The binder covers a patch of FMN-dependent NADPH-azoreductase from Alphaproteobacteria made of two helices and a loop. One helix offers aromatic and aliphatic side chains, the loop is rich in proline, and the other helix carries positive charges.

Target sequence: MTDLKLLTISGSLRKGSYNRKLLAEAVRAFGQAEVIEADLNLPLYDGDLEDAEGIPESVQTLVDQIKAADAVVISSPEYNKGISGVLKNALDWISRVPGSAFKNKPTVVMSANAGRTGGETGQYMVIHCLVPHQAEMLPGPTLCVATAGDEFDENDRLLNERYLKVLNTRMTALRDRVS

The starting design is a 64-residue minibinder with two helices: GNNSEEENAAYRRVVRFLQSYLRQMRRIYEEYRARGGDPDIIEVYEGQLATLREMIAAYRAAIN

Here is the predicted structure of the unmutated complex.
């Protein structure tokens, strides 16, 4: 029996991003799995770059990781009520690679934000941007963490029991979907 | 309206997807509530269902 493969995608490149901390908690809640962490440090999409050099190796690696995953969890900040530029750029590159990597891929979205909102609106823009990719967006309560600077301890563990309940519900549902 | 037919078709695809997503969320929420679900999670569902309904209405209004 081989482990399930869980791909984590942070919509922020910052090493200290609350979304990376939230993804670490999501991995714990998912349970035993082979975990792959996506790297969205890709060149900015530019059609002239694609014409001259083809698909960057970093983009092909990301596409291969998505194809291999049994499940995907995305945690992204809400910027201006929407998707982060880093995440949108990654989705634009992925769309250039044949094979429809996200098609029918069980996927959940969550968000952690420094500000007073938890990303409730931005998550639907992330889902909107995944519609052309044909991802299987798993319905259910999403984790939307506001004032994230107050929500993690010195060991990067999520403190709030209400958020933990939502996280566990979400990740259990994702595991059940792919089991 | 101001949109091309291609633009309207793209909006209709998003609306259809989000309407299906809303129906699935409502079914899960109603089943969870019926079996005595955690009040904190019920409150999260109710807020997110409201936000999703508003987003769907906004996308529908963009079709012209």
């Amino acid at each position: 029996m081989t482990d399930l493969k869980l791909l984590t995608i942070s919509g922020s490149l910052r090493k200290g991003s609350y979304n990376r901390k939230l993804l670490a908690e999501a991995v714990r809640a998912f349970g035993q799995a082979e975990v792959i962490e996506a790297d969205l440090n890709l060149p900015l999409y530019d059609g002239d770059l694609e014409d001259a050099e083809g698909i960057p190796e970093s983009v092909q690696t990301l596409v291969d990781q998505i194809k291999a995953a049994d499940a995907v969890v995305i945690s992204s900040p809400e910027y201006n009520k929407g998707i982060s530029g880093v995440l949108k750029n990654a989705l634009d590159w992925i769309s250039r690679v044949p094979g429809s990597a996200f098609k029918n891929k069980p996927t959940v979205v969550m968000s952690a934000n420094a500000g007073r909102t938890g990303g409730e609106t931005g998550q639907y823009m992330v889902i909107h941007c995944l519609v052309p990719h044909q991802a299987e967006m798993l319905p259910g309560p999403t984790l939307c963490v506001a004032t994230a600077g107050d929500e993690f301890d010195e060991n990067d563990r999520l403190l709030n029991e209400r958020y933990l309940k939502v996280l566990n519900t979400r990740m259990t549902a994702l595991r059940d979907r792919v089991s | 309206g101001n949109n091309s037919e291609e633009e309207n078709a793209a909006y209709r695809r998003v609306v259809r997807f989000l309407q299906s997503y809303l129906r699935q969320m409502r079914r899960i929420y109603e089943e969870y509530r019926a079996r005595g679900g955690d009040p904190d999670i019920i409150e999260v569902y109710e807020g997110q269902l409201a936000t999703l309904r508003e987003m769907i209405a906004a996308y529908r209004a963009a079709i012209n």

Every complex described here is a computed model, and every binding outcome is a prediction drawn from it rather than a measurement.

## Tyr21 to Leu

Is changing the binder's Tyr21 to Leu a help, a hindrance, or neither for binding? A help, by prediction. From the binder's first helix, tyrosine rests against the target's Ile127, Met137, Leu138 and Pro139 and hydrogen bonds to the Leu138 backbone. Leucine trades all of this for contact with the target's Tyr124, while the binder's Phe17 leaves target Met137 and meets His128.

A smaller hydrophobic side chain may let the helix settle more comfortably, even at the cost of a hydrogen bond. This design becomes the current lead.

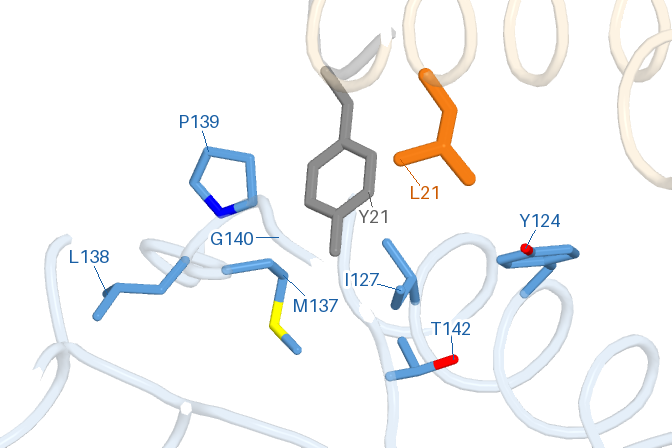
Tyr21 to Leu, with the old side chain in gray, the new one in orange, and target residues including Tyr124, Ile127 and Leu138 in blue. These views use one predicted model apiece and draw its polar contacts as dashes; the description keeps to bonds found in a majority of the models.

## Leu21 to Val

How would you rate Leu21 to Val at the same binder position? Very harmful to binding, the prediction says. Valine still touches the target's Tyr124, and binder Gln24 gains contact with target Pro139, but binder Gln48 loses a hydrogen bond to target Thr142.

These small shifts hardly explain so large a drop. Valine is shorter than leucine and less suited to a helix, so leucine may offer the best fit of the three side chains. Leu21 stays.

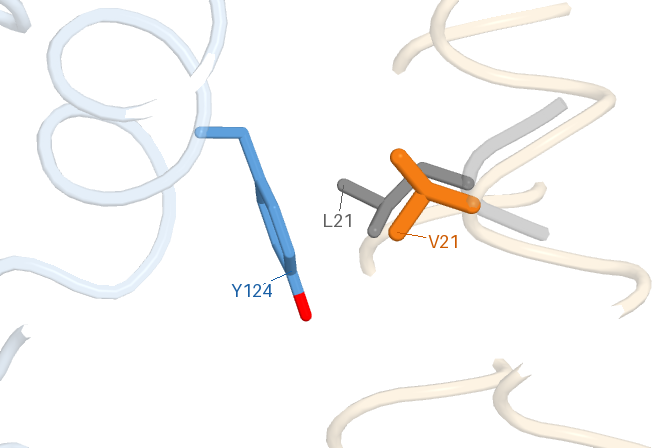
Leu21 to Val beside the target's Tyr124.

## Tyr45 to Val

Does changing the binder's Tyr45 to Val weaken the interaction? Yes, the predicted interaction is far weaker. Tyr45, on the second helix, lies against Gly140 and Pro141 in the target's loop. With valine, the binder cannot be placed reliably on the target.

Glycine and proline offer a shallow surface that suits a broad aromatic ring, and valine probably cannot cover it. The current lead keeps its tyrosine.

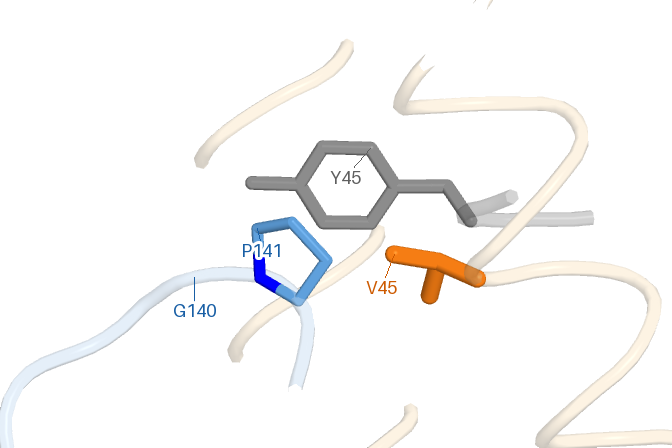
Tyr45 to Val with the target's Gly140 and Pro141.

## Met25 to Val and Ala62 to Lys

What is your verdict on making Met25 to Val and Ala62 to Lys together in the binder: help, hindrance, or neither? A help to predicted binding. Met25, on the first helix, touches the target's Gly140, whereas valine makes no lasting contact. Position 62, on the second helix, has no regular partner before or after.

Elsewhere, the binder's Ile41 and Val44 gain contact with target Pro141, and Val44 leaves target Val166. Binder Gln48 loses a hydrogen bond to target Thr142, so that loss can be tolerated. The binder may sit better against the loop, but neither substitution can be credited alone. Both pass into the current lead.

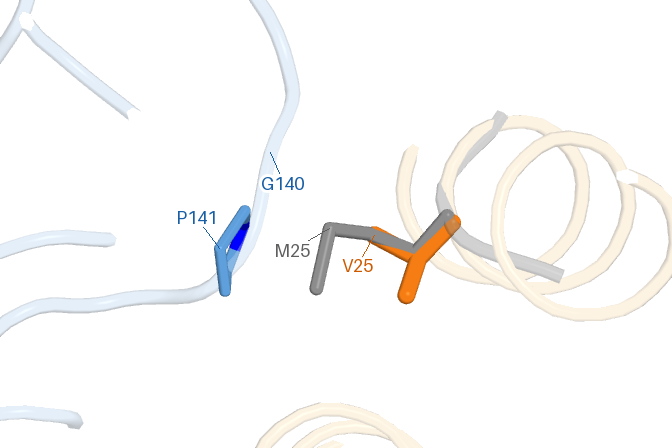
Met25 to Val near the target's Gly140 and Pro141.

## Asp40 to Glu

How does the binder substitution Asp40 to Glu rate? Strongly harmful to modeled binding. Near the start of the second helix, Asp40 forms salt bridges with the target's Arg162 and Lys165. Glutamate keeps only the bridge to Lys165, and farther away binder Leu21 loses touch with target Tyr124.

The charge is unchanged, so the extra length probably puts the carboxylate out of position to serve both partners. Asp40 is retained.

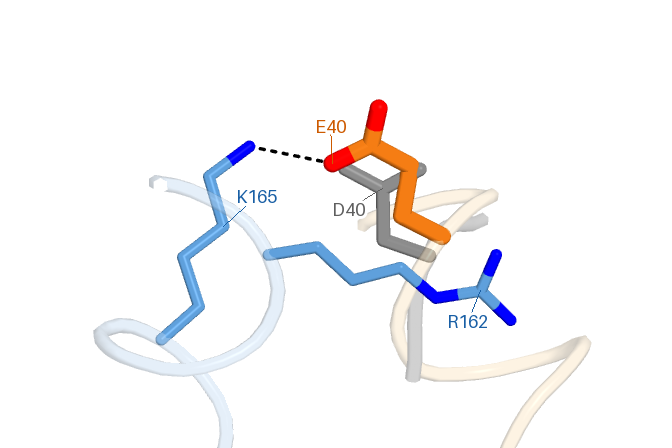
Asp40 to Glu with the target's Arg162 and Lys165.

## Glu43 to Arg and Leu52 to Arg

Do Glu43 to Arg and Leu52 to Arg, both on the binder's second helix, weaken the interaction? Yes, severely, according to the prediction. In the current lead, Glu43 forms a salt bridge with the target's Arg162, and Leu52 presses against its Tyr124. The new design finds no dependable binding position.

One arginine would face a like charge, and the other would bring charge into a hydrophobic contact. Either or both could be responsible, and neither is kept.

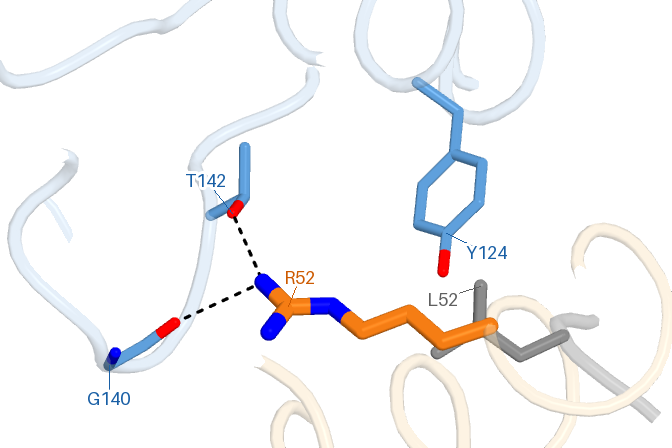
Leu52 to Arg with the target's Tyr124, Gly140 and Thr142.

## Gln48 to Ile

Would you call Gln48 to Ile in the binder a help, a hindrance, or neither? A major hindrance to computed binding. From the middle of the second helix, Gln48 lies against the target's Pro141 and Thr142 and hydrogen bonds to the backbone of Gly140 and Thr142. With isoleucine, the arrangement of the complex becomes uncertain.

Loop backbone covered by a binder generally needs a polar partner, and isoleucine's inability to supply one is a likely cause. Gln48 stays.

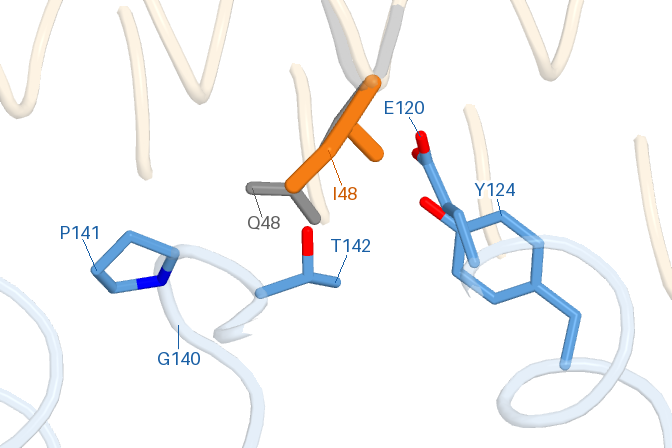
Gln48 to Ile, overlaid on the earlier design's pose, with target residues including Gly140, Pro141 and Thr142.

## Glu6 to Ala

What rating would you give the binder's Glu6 to Ala? Neutral, most likely, as predicted binding is about the same. Position 6 sits early in the first helix, and neither side chain stays in contact with the target, which probably explains the indifference. The current lead is unchanged.

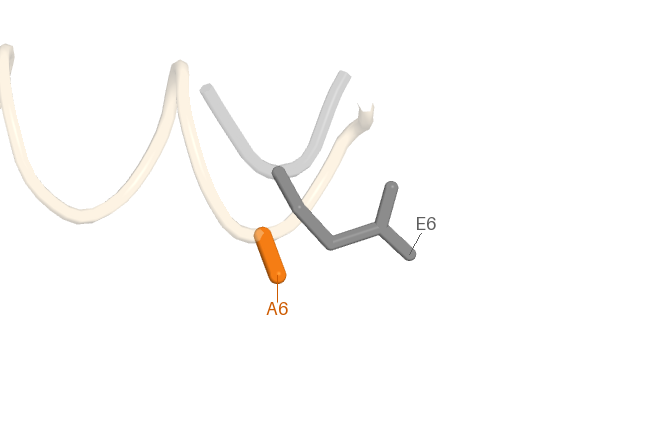
Glu6 to Ala, with no target residue near enough to be drawn.

## Val44 to Met

Does the binder's Val44 to Met loosen its hold on the target? Yes, the modeled hold is much weaker. Val44, on the second helix, sits against the target's Pro141. Methionine leaves the binder without a convincing placement.

Both side chains are hydrophobic, so size and shape are the likelier issue: a long side chain may crowd a spot where the helix runs close to the target. Val44 remains.

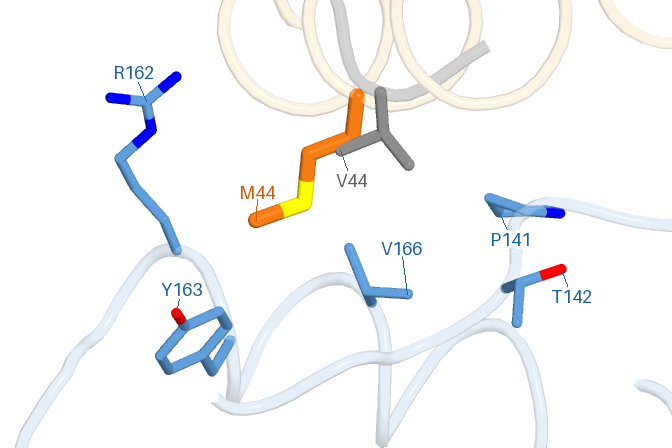
Val44 to Met among target residues including Pro141, Arg162 and Val166.

## Ala10 to Glu

Does Ala10 to Glu in the binder help, hinder, or do neither? It helps, the prediction says. Alanine, on the first helix, has no consistent contact with the target, and glutamate only grazes the target's His128. Elsewhere, binder Val14 gains contact with target Met125, and binder Gln48 gains a hydrogen bond to target Tyr124.

An acidic group can suit a neighboring histidine, but so faint a contact is a thin explanation, and the benefit may come from a small shift across the interface. Glu10 joins the current lead.

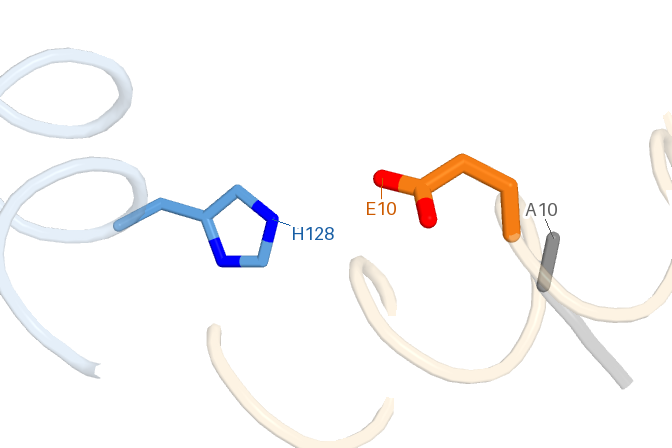
Ala10 to Glu near the target's His128.

## Ser4 to Thr

How would you judge the binder's Ser4 to Thr? Essentially neutral for expected binding. This position lies in the loop before the first helix, where neither residue has a stable target partner, so the added methyl group presumably has little to act on. The current lead keeps Ser4.

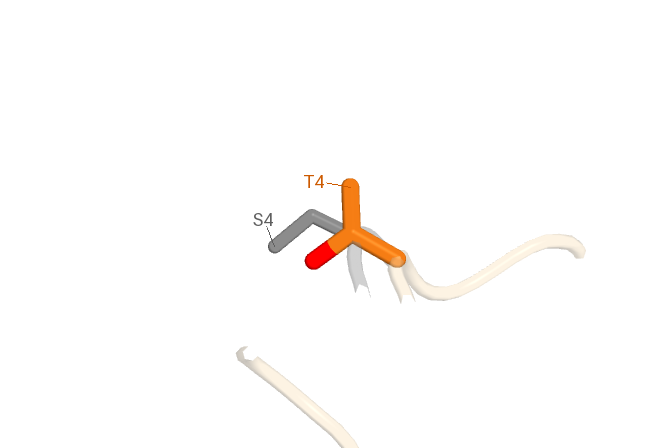
Ser4 to Thr, with no target residue close enough to appear.

## Asp40 to Met

Is the interaction weaker after changing the binder's Asp40 to Met? Yes, far weaker in the prediction. Methionine lies against the target's Arg162 and Lys165 but cannot form the salt bridges that aspartate makes with them. Binder Phe17 also loses contact with target Tyr124 and His128.

Taken with the glutamate design, this suggests that position 40 needs both a negative charge and a short reach. Aspartate stays.

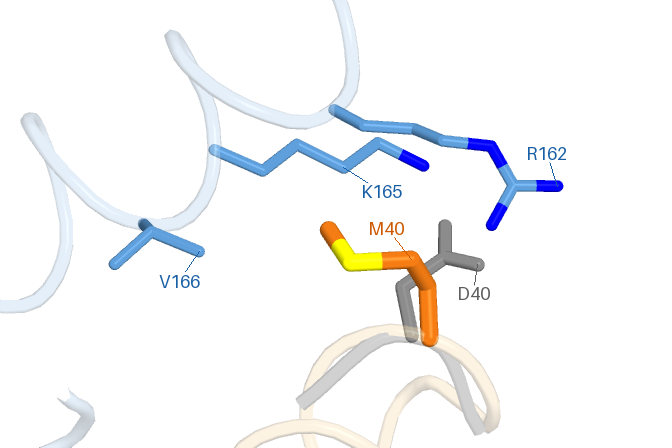
Asp40 to Met with the target's Arg162, Lys165 and Val166.

## Phe17 to Asp and Gln48 to Arg

Are the binder's Phe17 to Asp and Gln48 to Arg together a help, a hindrance, or neither? A large predicted hindrance. Phe17, on the first helix, nestles among the target's Tyr124, Ile127, His128 and Val131. Gln48 hydrogen bonds to target Tyr124 and the Thr142 backbone. With both replaced, no trustworthy complex emerges.

Aspartate would put a charge on a largely hydrophobic patch, and arginine may be too long for glutamine's place. Their effects cannot be separated, and both are dropped.

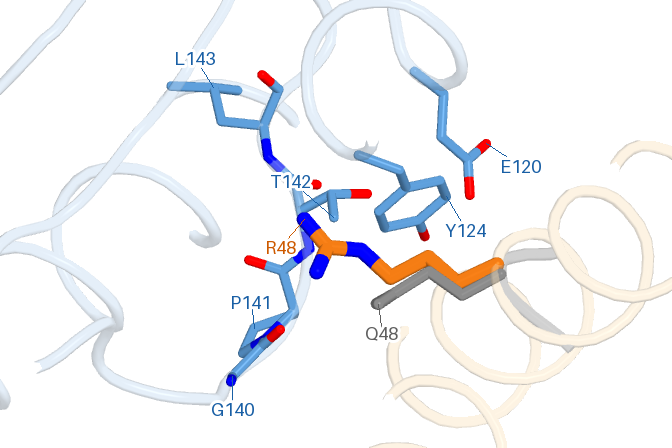
Gln48 to Arg, overlaid on the earlier design's pose, with target residues including Tyr124, Pro141 and Thr142.

## Thr51 to Ser

How does Thr51 to Ser rate as a change to the binder? Harmful, going by computed binding. Thr51, on the second helix, both hydrogen bonds to the target's Glu120 and rests against it, while serine keeps only the bond. Binder Gln48 also loses its bond to target Tyr124 and its contact with Pro141, and binder Val14 leaves target Met125.

Threonine's methyl group may help hold this region in place. Thr51 is kept.

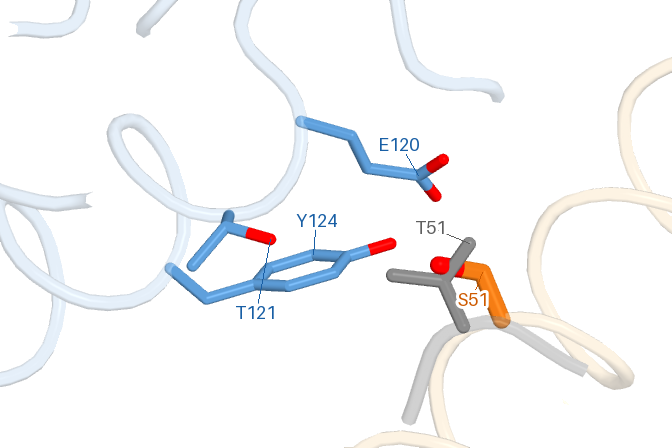
Thr51 to Ser with the target's Glu120, Thr121 and Tyr124.

## Val44 to Thr

Does the binder's Val44 to Thr weaken the interaction? Yes, it is predicted to. Threonine keeps valine's contact with the target's Pro141 and also touches its Val166.

The two side chains have nearly the same shape, so the cost probably comes from placing a hydroxyl among nonpolar neighbors. Together with the methionine result, this points to a need for something compact and hydrophobic. Val44 stays.

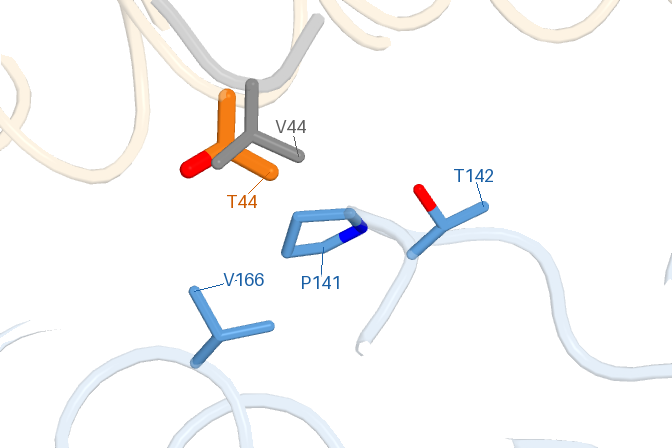
Val44 to Thr with the target's Pro141, Thr142 and Val166.

## What the predictions favor

The best design carries Ala10 to Glu, Tyr21 to Leu, Met25 to Val and Ala62 to Lys. It is predicted to bind far better than the starting design, and its interface is modeled with confidence.

Final sequence: GNNSEEENAEYRRVVRFLQSLLRQVRRIYEEYRARGGDPDIIEVYEGQLATLREMIAAYRAKIN

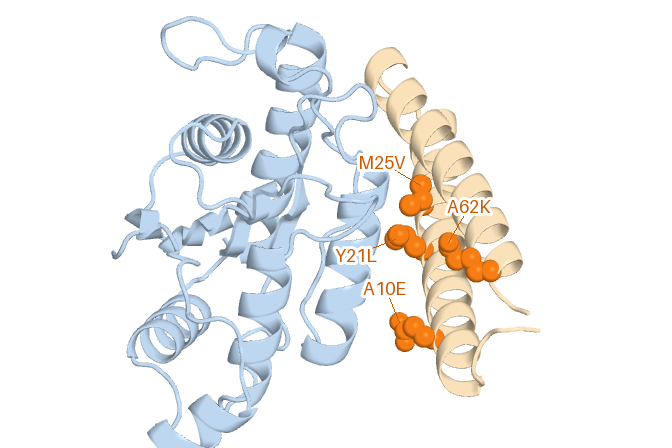
The whole final complex, with the target in pale blue, the binder in pale orange, and side chains that differ from the start as orange spheres.

Along the target helix bearing Tyr124 and His128, the predictions favor a hydrophobic binder face built from Val14, Phe17, Leu21, Leu52 and Met55, with leucine preferred to tyrosine or valine at 21. At the edges of that face, they favor threonine at 51 against target Glu120 and glutamate at 10 near target His128.

Over the target's loop, they favor a broad ring at binder position 45, a compact nonpolar side chain at 44, and glutamine at 48 to hydrogen bond with the backbone. Opposite the target's Arg162 and Lys165, the favored design presents Asp38, Asp40 and Glu43, with the short aspartate preferred at 40.

The changes to avoid, by these predictions, are trimming side chains at binder positions 45 or 51, adding length or polarity at 44, removing the polar group at 48, lengthening or neutralizing Asp40 and, on the less certain evidence of paired substitutions, putting charge into the hydrophobic face or a positive residue opposite the target's Arg162.